On this target, look first at one glutamate in a β-strand. In the starting complex, three separate binder residues reach it: a tyrosine, a phenylalanine and an arginine. A negative charge with that much company is a good place to begin. The target is the bacterial glycine cleavage system H protein, which carries a lipoyl group between the enzymes of glycine breakdown; the sequence shown may be one domain of it. The binder is a nanobody.

Structures and binding outcomes alike are computed from modelled complexes, not measured. Whether any of these designs really binds is unknown.

Target sequence: MRPRWPGPRTTPSGSARCCRVPPAPSGRPASGNVRTVDTPDDLRYSSDHEWVRVEGGTARMGITDYAQDALGDVVFVQLPSAGAAVTAGSSISEVESTKSVSEIYAPVTGTVVEVNDELADQPQHLNEDPYGDGWICVIELADRGEVDRLLDAEGYRKLVDD
Starting nanobody: QVQLQESGGGLVQAGGSLRLSCAASGYTSSINAMGWYRQAPGKEREFVAAISNDGKTHYADSVKGRFTISRDNAKNTVYLQMNSLKPEDTAVYYCAAFDSSDGVSRYWGQGTQVTVSS

This is the structural model for those sequences.
């Protein structure tokens, strides 16, 4: 008997804007529902809710506190491979949560030089410590200027602020 | 390279219980988590429950408190104990395995039908 549903749904390329990026809310909060999102001042941010910490010629990355909250409990992380070439804006990882499946995008172009293998068995680090133990990979930068085009913390707060 | 075999589905009256099993075989050493999804006719697949290698469990809100996922590591088998079943739980239940170490990140079973009559 053939499995009919759902088969593996691989998206080899081409539909970046159809990916599961949490949309900005309409900007009208519900009464009595206030949420504080942690956005460290010393990081850079993509509009796709990835953070970047620059360390010399490398960029450490993960997902923001806003993104992990929108995902809900993370069950599984498909990690990138060390040695992989990545291009800014391309999908490098996938996250399964109790609510959805989401792609994670490279915020910068370069080569993956380190991967957080602990996320394979402890995906909840994305929820519990998104800026610390929830790091995903380290990218050796091809172009440091790409970092300068990322959002600073104030710019990112405006992106996610309601 | 991972094969999943579900069992334990069937017909049960509302308020009853069923226990689903899913045995994994093949290259199972790199499986990071296993779980259950379900799909009712005309609806999208939805998450039900998962258990990671470190034993942490996750449940959809709709089943929390009624369903319990557990694992027998020696057999690479996960179980879903379904108590207090409701007609809304009627679906095909699919076992899933998550493997971060190869090019295929998810493996699926063929599914087992659970039907809860009122």
């Amino acid at each position: 008997m053939r499995p009919r549903w759902p088969g593996p749904r691989t998206t080899p390329s081409g539909s970046a804007r159809c990916c599961r990026v949490p949309p900005a809310p309409s900007g009208r909060p519900a009464s009595g529902n206030v949420r504080t999102v942690d956005t460290p001042d010393d990081l850079r941010y993509s509009s796709d809710h990835e953070w970047v910490r620059v360390e010399g010629g490398t960029a450490r990355m993960g997902i923001t506190d806003y993104a992990q909250d929108a995902l809900g409990d993370v069950v599984f992380v498909q990690l990138p491979s060390a040695g992989a070439a990545v291009t800014a804006g391309s999908s490098i990882s996938e996250v399964e949560s109790t609510k959805s499946v989401s792609e994670i995008y490279a915020p910068v172009t370069g080569t993956v030089v380190e991967v957080n293998d602990e996320l394979a068995d402890q995906p909840q680090h994305l929820n519990e410590d998104p800026y610390g133990d929830g790091w995903i990979c380290v990218i050796e930068l091809a172009d440091r200027g790409e970092v300068d085009r990322l959002l600073d913390a104030e710019g990112y707060r405006k992106l996610v602020d309601d | 390279q991972v094969q999943l075999q579900e069992s334990g589905g069937g017909l049960v009256q509302a308020g009853g219980s069923l226990r689903l099993s899913c045995a994994a075989s093949g290259y199972t050493s790199s499986i990071n988590a296993m779980g259950w999804y379900r799909q009712a006719p005309g609806k999208e697949r939805e998450f039900v429950a998962a258990i990671s290698n470190d034993g942490k469990t996750h449940y959809a809100d709709s089943v929390k408190g009624r369903f319990t996922i557990s694992r027998d590591n020696a057999k690479n088998t996960v179980y879903l104990q379904m108590n207090s079943l409701k007609p809304e739980d009627t679906a095909v239940y699919y076992c899933a395995a998550f493997d971060s170490s190869d090019g295929v990140s998810r493996y699926w079973g063929q599914g087992t039908q659970v039907t809860v009559s009122s």

Numbering runs sequentially along each chain, so it is not a standard antibody scheme.

Our glutamate is target Glu96. Binder Arg106, in CDR3, forms a salt bridge with it and with target Glu94. Binder Tyr37, in the framework, hydrogen-bonds to Glu96, and binder Phe98, in CDR3, packs against both Glu96 and target Phe76. At another edge, binder Asn32 in CDR1 hydrogen-bonds to target Asp121 and to the backbone of target Ala120. This start is our first parent, meaning the best design so far.

## Trial 1: S52D + F98R

One mutation is in CDR2, the other in CDR3. This design's predicted binding is much weaker, and the parent stays. Ser52 had no steady target contact, but Phe98 packed on target Phe76 and Glu96. With Asp52 and Arg98 the model finds no pose it can trust, so there are no new contacts to read. Arginine could in principle pair with Glu96, but its charge probably suits Phe76 poorly.

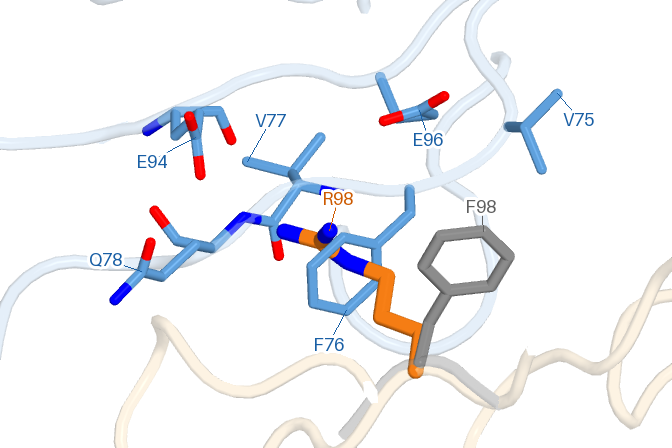
F98R in gray and orange, with the variant laid onto the earlier design's pose, near target residues Phe76, Glu94 and Glu96 in blue. These views use one predicted model apiece and draw its polar contacts as dashes; the text follows the consensus of the predictions, so the two can differ.

## Trial 2: A50L + N53G + S100I

Two mutations fall in CDR2 and one in CDR3. Again, predicted binding is much weaker than the parent's. Ala50 lightly touched target Val75, Asn53 touched Asp121, and Ser100 touched Phe76 and Ala120. None of the replacements can be placed reliably. Leucine and isoleucine are bulkier than what they replace, so crowding is a possible cause, though the three mutations cannot be separated.

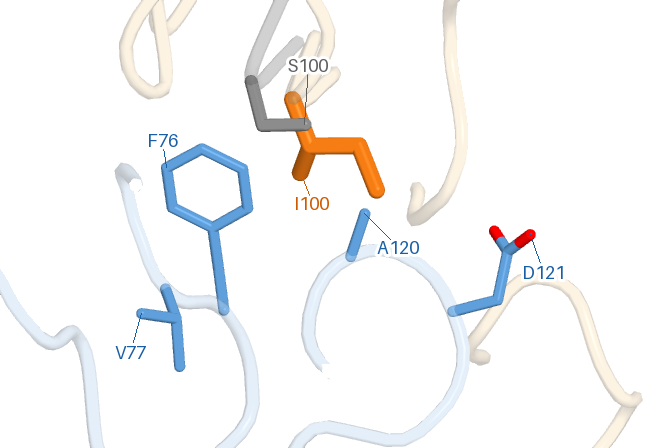
S100I, with the variant laid onto the earlier design's pose, near target residues Phe76, Ala120 and Asp121.

## Trial 3: F98Y + S105K

Both mutations are in CDR3, and together they are predicted to impair binding severely. The parent stays. Phe98 packed on target Phe76 and Glu96; Ser105 packed on Phe76 and Gln78. The new pair gives no dependable pose, so the model cannot show what Tyr98 or Lys105 would do, and the cause stays open.

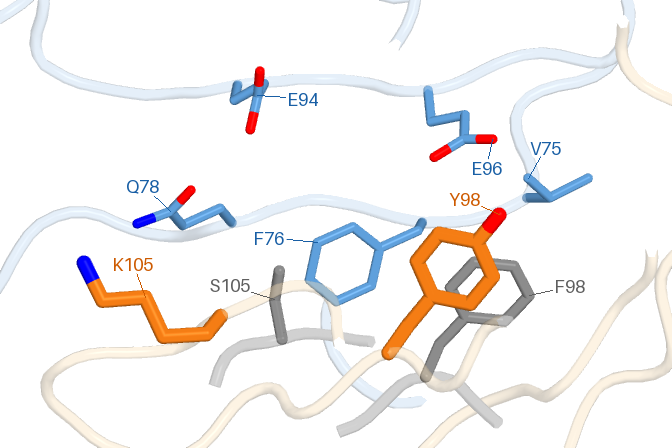
F98Y and S105K near target residues Phe76, Gln78 and Glu96.

## Trial 4: F98L + S105I

The same two CDR3 positions now receive purely nonpolar side chains. Predicted binding is much weaker once more. The parent's contacts with target Phe76, Gln78 and Glu96 are the ones at stake, and no trustworthy pose replaces them. Greasy character alone, it seems, does not satisfy this patch.

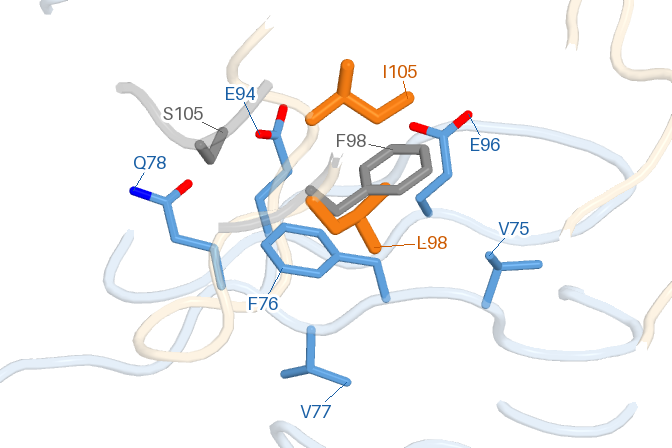
F98L and S105I, with the variant laid onto the earlier design's pose, near target residues Phe76, Gln78 and Glu96.

## Trial 5: K56R + H58Y

We move to CDR2, where this design shows stronger predicted binding than the parent. It becomes the new parent, with Arg56 and Tyr58 carried forward. Arg56 still packs on target Gln124, as Lys56 did. His58 packed only on Val75, whereas Tyr58 packs on Asp73, Val75 and Thr98, and its side chain hydrogen-bonds to the backbone of Val74. The pose also shifts. Tyrosine's larger aromatic surface plausibly helps, but the two mutations arrived together.

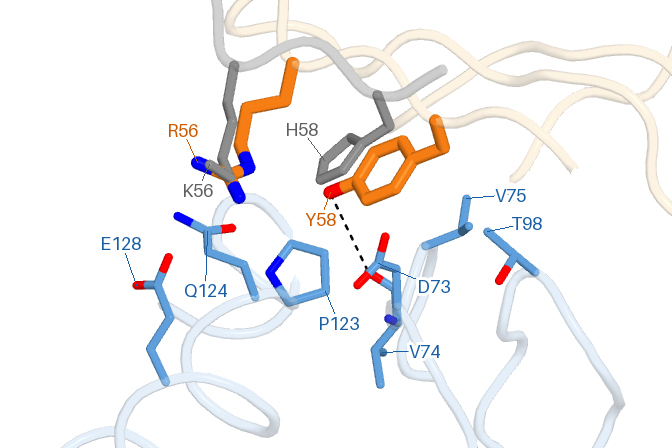
K56R and H58Y near target residues Asp73, Val74, Val75, Thr98 and Gln124.

## Trial 6: F98Y + S105K

This is the CDR3 pair from Trial 3, now tested on the new parent. It is predicted to impair binding, plainly this time rather than severely. The pose can now be read. Tyr98 packs on target Val75 and Phe76 and hydrogen-bonds to Glu96, while Lys105 loses the packing that Ser105 had on Phe76 and Gln78. So a gained hydrogen bond does not rescue the pair, and the contacts do not say which mutation costs more.

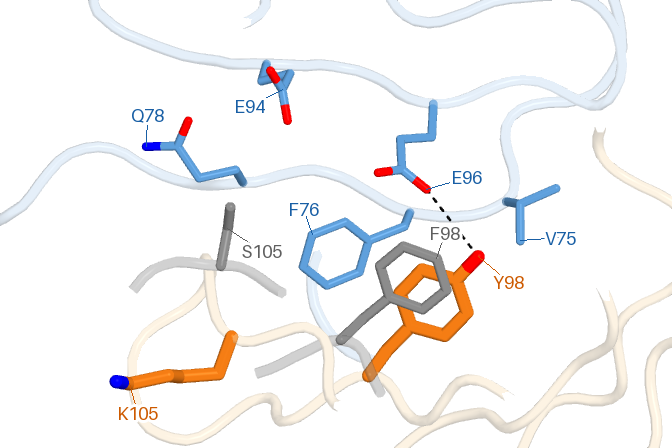
F98Y and S105K near target residues Val75, Phe76, Gln78 and Glu96.

## Trial 7: R106Q + Y107R

These neighbours sit late in CDR3. Predicted binding is weaker, so the parent is unchanged. Arg106 held the salt bridge with target Glu94 and Glu96; Gln106 keeps only a hydrogen bond to Glu96 and packs on Pro6. Position 107 has no steady target contact before or after. The likely reason is charge: glutamine is neutral and cannot form a salt bridge.

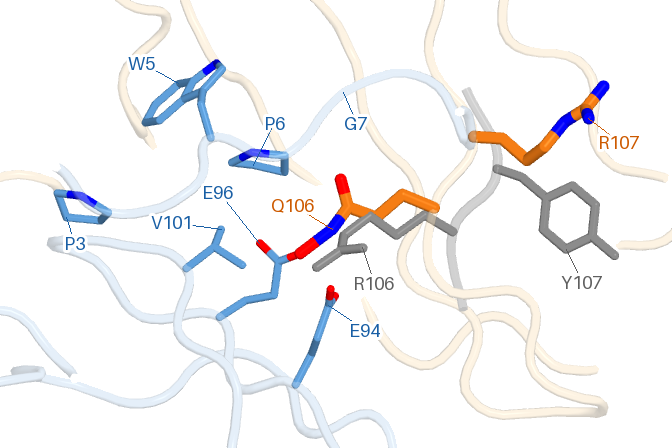
R106Q and Y107R near target residues Pro6, Glu94 and Glu96.

## Trial 8: R56K + V104G

One mutation reverses Arg56 in CDR2, and the other trims CDR3. The result is weaker predicted binding than the parent's. Lys56 loses the packing on target Gln124. Val104 had packed on Arg4; Gly104 makes a backbone hydrogen bond to Gln78 instead. The pose shifts, and Gly103 gains backbone pairing with Leu79, while Asn32 loses its packing on Ala120 and its hydrogen bond to Asp121. With gains and losses this mixed, neither mutation can be blamed alone.

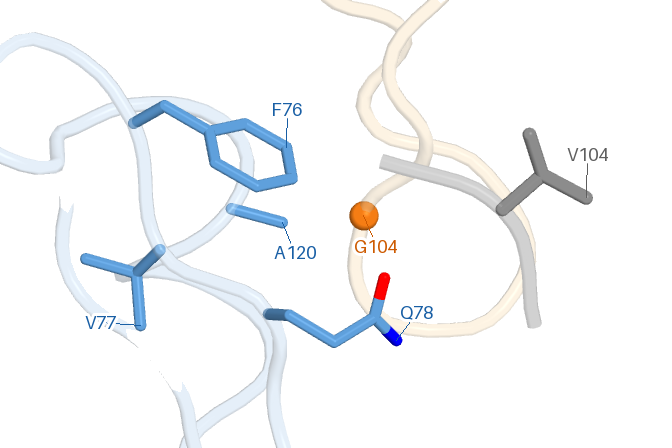
V104G, with the old binder laid onto the new pose, near target residues Phe76, Val77, Gln78 and Ala120.

## Trial 9: F98L + V104A

Both mutations are in CDR3. Binding is predicted to be weaker, and the parent holds. Leu98 still packs on target Phe76 but no longer on Glu96. Ala104 leaves Arg4 for Phe76 and Gln78, just as Ser105 loses its packing on those same two residues. Leucine is smaller than phenylalanine and has no aromatic ring, which may explain part of the loss.

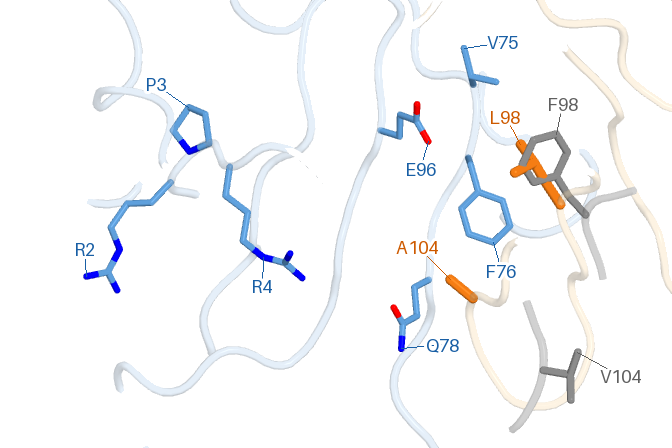
F98L and V104A near target residues Arg4, Phe76, Gln78 and Glu96.

## Trial 10: A33N + D102G + V104G

Here CDR1 changes once and CDR3 twice. Predicted binding is stronger, so this design becomes the parent, carrying Asn33, Gly102 and Gly104 forward alongside Arg56 and Tyr58. Ala33 had no steady target contact; the Asn33 side chain hydrogen-bonds to the backbone of target Val75. Position 102 stays out of contact, and Gly104 only grazes the target. The pose shifts, pairing Gly103 with Leu79 backbone to backbone, while framework Phe47 gives up its packing on Val75. Asparagine's polar side chain offers a bond that alanine's cannot, but no trial isolates it.

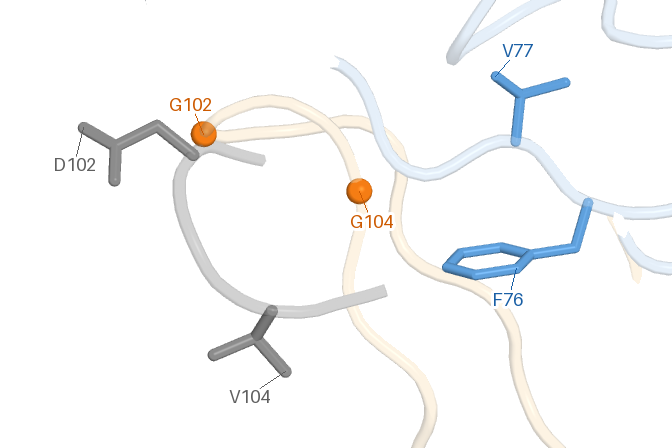
D102G and V104G, with the old binder laid onto the new pose, near target residues Phe76 and Val77.

## Trial 11: N32H + S100N

CDR1 and CDR3 each take one mutation. This design is predicted to bind much more weakly than the parent. Asn32 hydrogen-bonded to the backbone of target Ala120 and Asp121, but His32 merely packs on Asp121. Asn100 keeps Ser100's packing on Ala120 and loses that on Asp121. Binder Trp108 gains packing on target Trp5, which evidently does not compensate. The lost hydrogen bonds are a plausible cause.

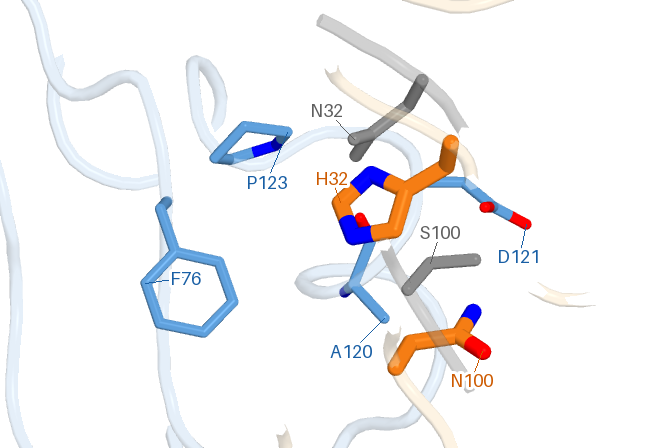
N32H and S100N near target residues Ala120 and Asp121.

## Trial 12: G104E + S105G

Two adjacent CDR3 positions change. Predicted binding is much weaker, and the parent stays. Glu104 has no steady contact, and Gly105 grazes target Phe76 much as Ser105 did. As the pose shifts, Gly103 loses its backbone pairing with Leu79, although Phe47 regains Val75 and Trp108 packs on Trp5. Glutamate is far larger than glycine, so it may not fit the parent's close arrangement.

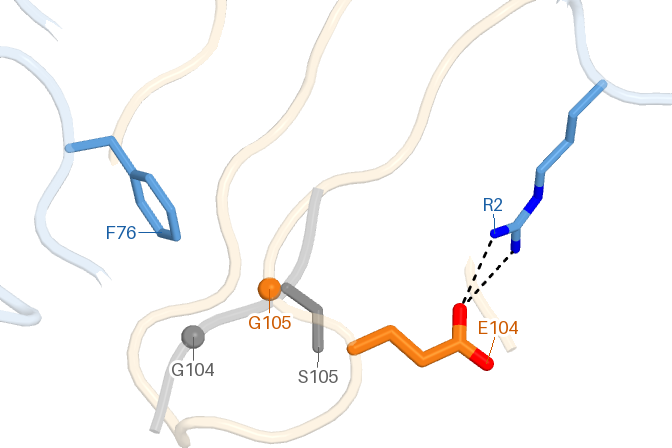
G104E and S105G, with the old binder laid onto the new pose, near target residue Phe76.

## Trial 13: F98E + G103L + R106I

All three mutations are in CDR3, and they are predicted to impair binding severely. The parent had Phe98 packed on target Phe76, Gly103 paired with the Leu79 backbone, and Arg106 bridging Glu94 and Glu96. No convincing pose remains. The swap of charges probably hurts: a positive side chain disappears and a negative one appears near two target glutamates.

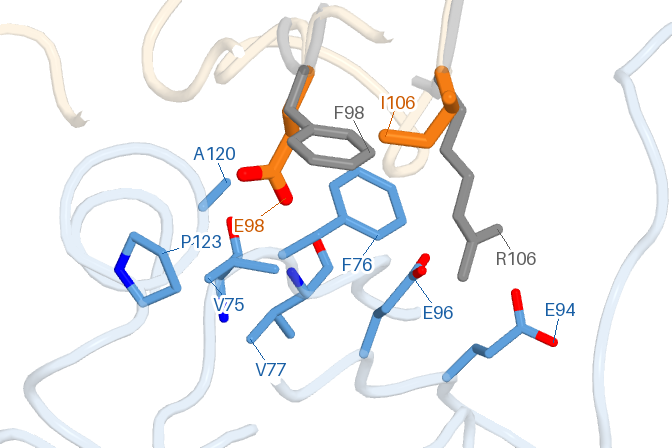
F98E and R106I, with the variant laid onto the earlier design's pose, near target residues Phe76, Glu94 and Glu96.

## Trial 14: N32D + R56K + G104L

One mutation lands in each CDR. Predicted binding drops sharply, leaving the parent in place. Asn32 had hydrogen-bonded to the backbone of target Ala120 and Asp121, Arg56 had both packed on and hydrogen-bonded to Gln124, and Gly104 had made light contacts. The model offers no reliable replacement pose. Asp32 would bring a negative charge near Asp121, so repulsion is one possible factor among the three mutations.

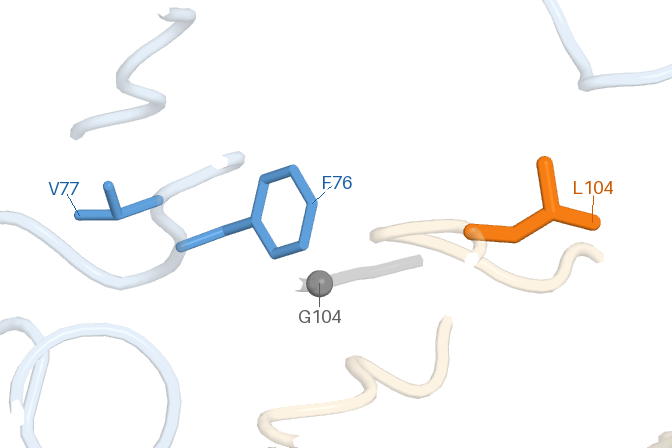
G104L, with the variant laid onto the earlier design's pose, near target residues Phe76 and Val77.

## Trial 15: N53R + D99S

One mutation is in CDR2, one in CDR3. Predicted binding is stronger than the parent's, and Arg53 and Ser99 are carried forward. Asn53 had no steady contact, while Arg53 forms a salt bridge with target Asp121. Position 99 grazes Phe76 before and after, and Gly104 gains a backbone hydrogen bond to Gln78. Opposite charges meeting at Asp121 are the likeliest help, though D99S was not tested apart.

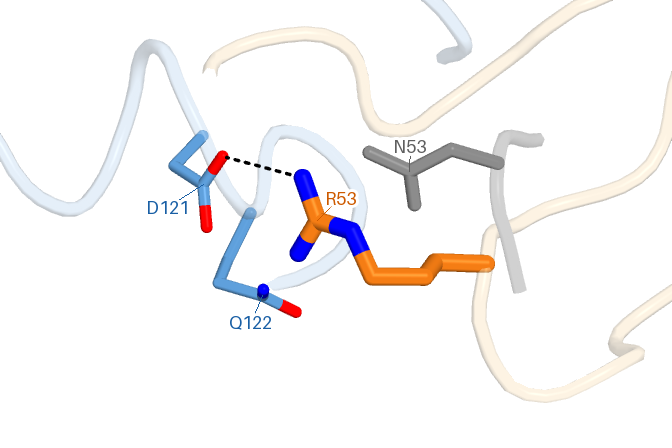
N53R near target residues Asp121 and Gln122.

## Trial 16: G103D + G104Y

The two CDR3 glycines are replaced together. Predicted binding is much weaker, so the parent stays. Gly103's backbone pairing with target Leu79 and Gly104's backbone bond to Gln78 both vanish, and neither new residue finds a steady contact. The pose shifts, costing Phe98 its packing on Val75 and Ser100 its packing on Ala120. Both side chains are much bulkier than glycine, which may keep the loop from sitting as closely.

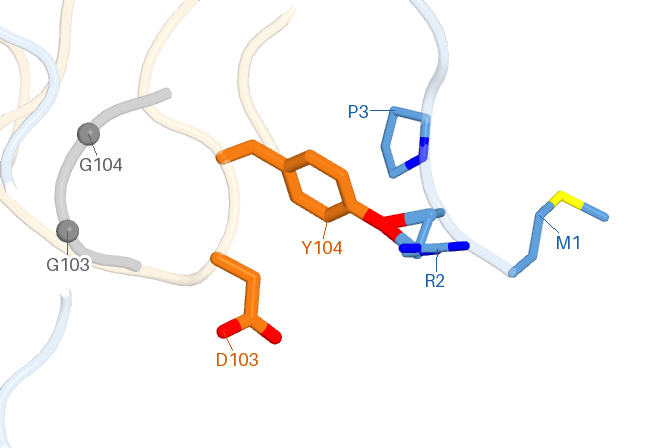
G103D and G104Y, with the old binder laid onto the new pose, near target residues Met1, Arg2 and Pro3.

## The best design

The best design overall is the one from Trial 15. Relative to the start it carries A33N, N53R, K56R, H58Y, D99S, D102G and V104G, and its predicted binding is much stronger.

Final nanobody: QVQLQESGGGLVQAGGSLRLSCAASGYTSSINNMGWYRQAPGKEREFVAAISRDGRTYYADSVKGRFTISRDNAKNTVYLQMNSLKPEDTAVYYCAAFSSSGGGSRYWGQGTQVTVSS

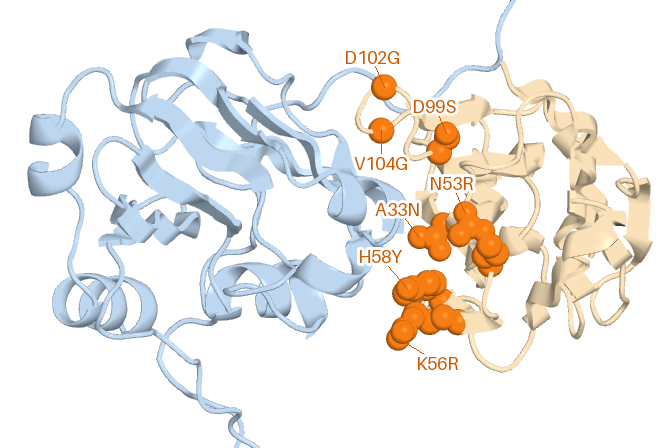
The whole final complex, with the target in pale blue, the binder in pale orange and the changed side chains as orange spheres.

## What this target wants from a binder

The predictions favor matching charge with charge. Arginine at 106 answers target Glu94 and Glu96, and both neutral replacements tried there came with weaker predicted binding. Arginine at 53 answers Asp121 in the best design.

They favor an aromatic at 98, over target Val75 and Phe76. Arginine, leucine, glutamate and even tyrosine all lost there, though always alongside another mutation. Tyrosine at 58 suits the patch formed by Asp73, Val75 and Thr98, and arginine at 56 packs on Gln124.

Small polar side chains serve the edges: asparagine at 32 and 33 reaches target backbone, and serine at 100 packs on Ala120 and Asp121. At 32, histidine and aspartate both fared badly, in company with other changes.

Finally, keep glycine at 103 and 104, where the binder's own backbone bonds to target Leu79 and Gln78. Every larger side chain tried at either position after glycine was in place at 104 came with much weaker predicted binding, again never alone. What to avoid, then, is bulk at those glycines, negative charge facing the target's acidic residues, and the loss of Arg106.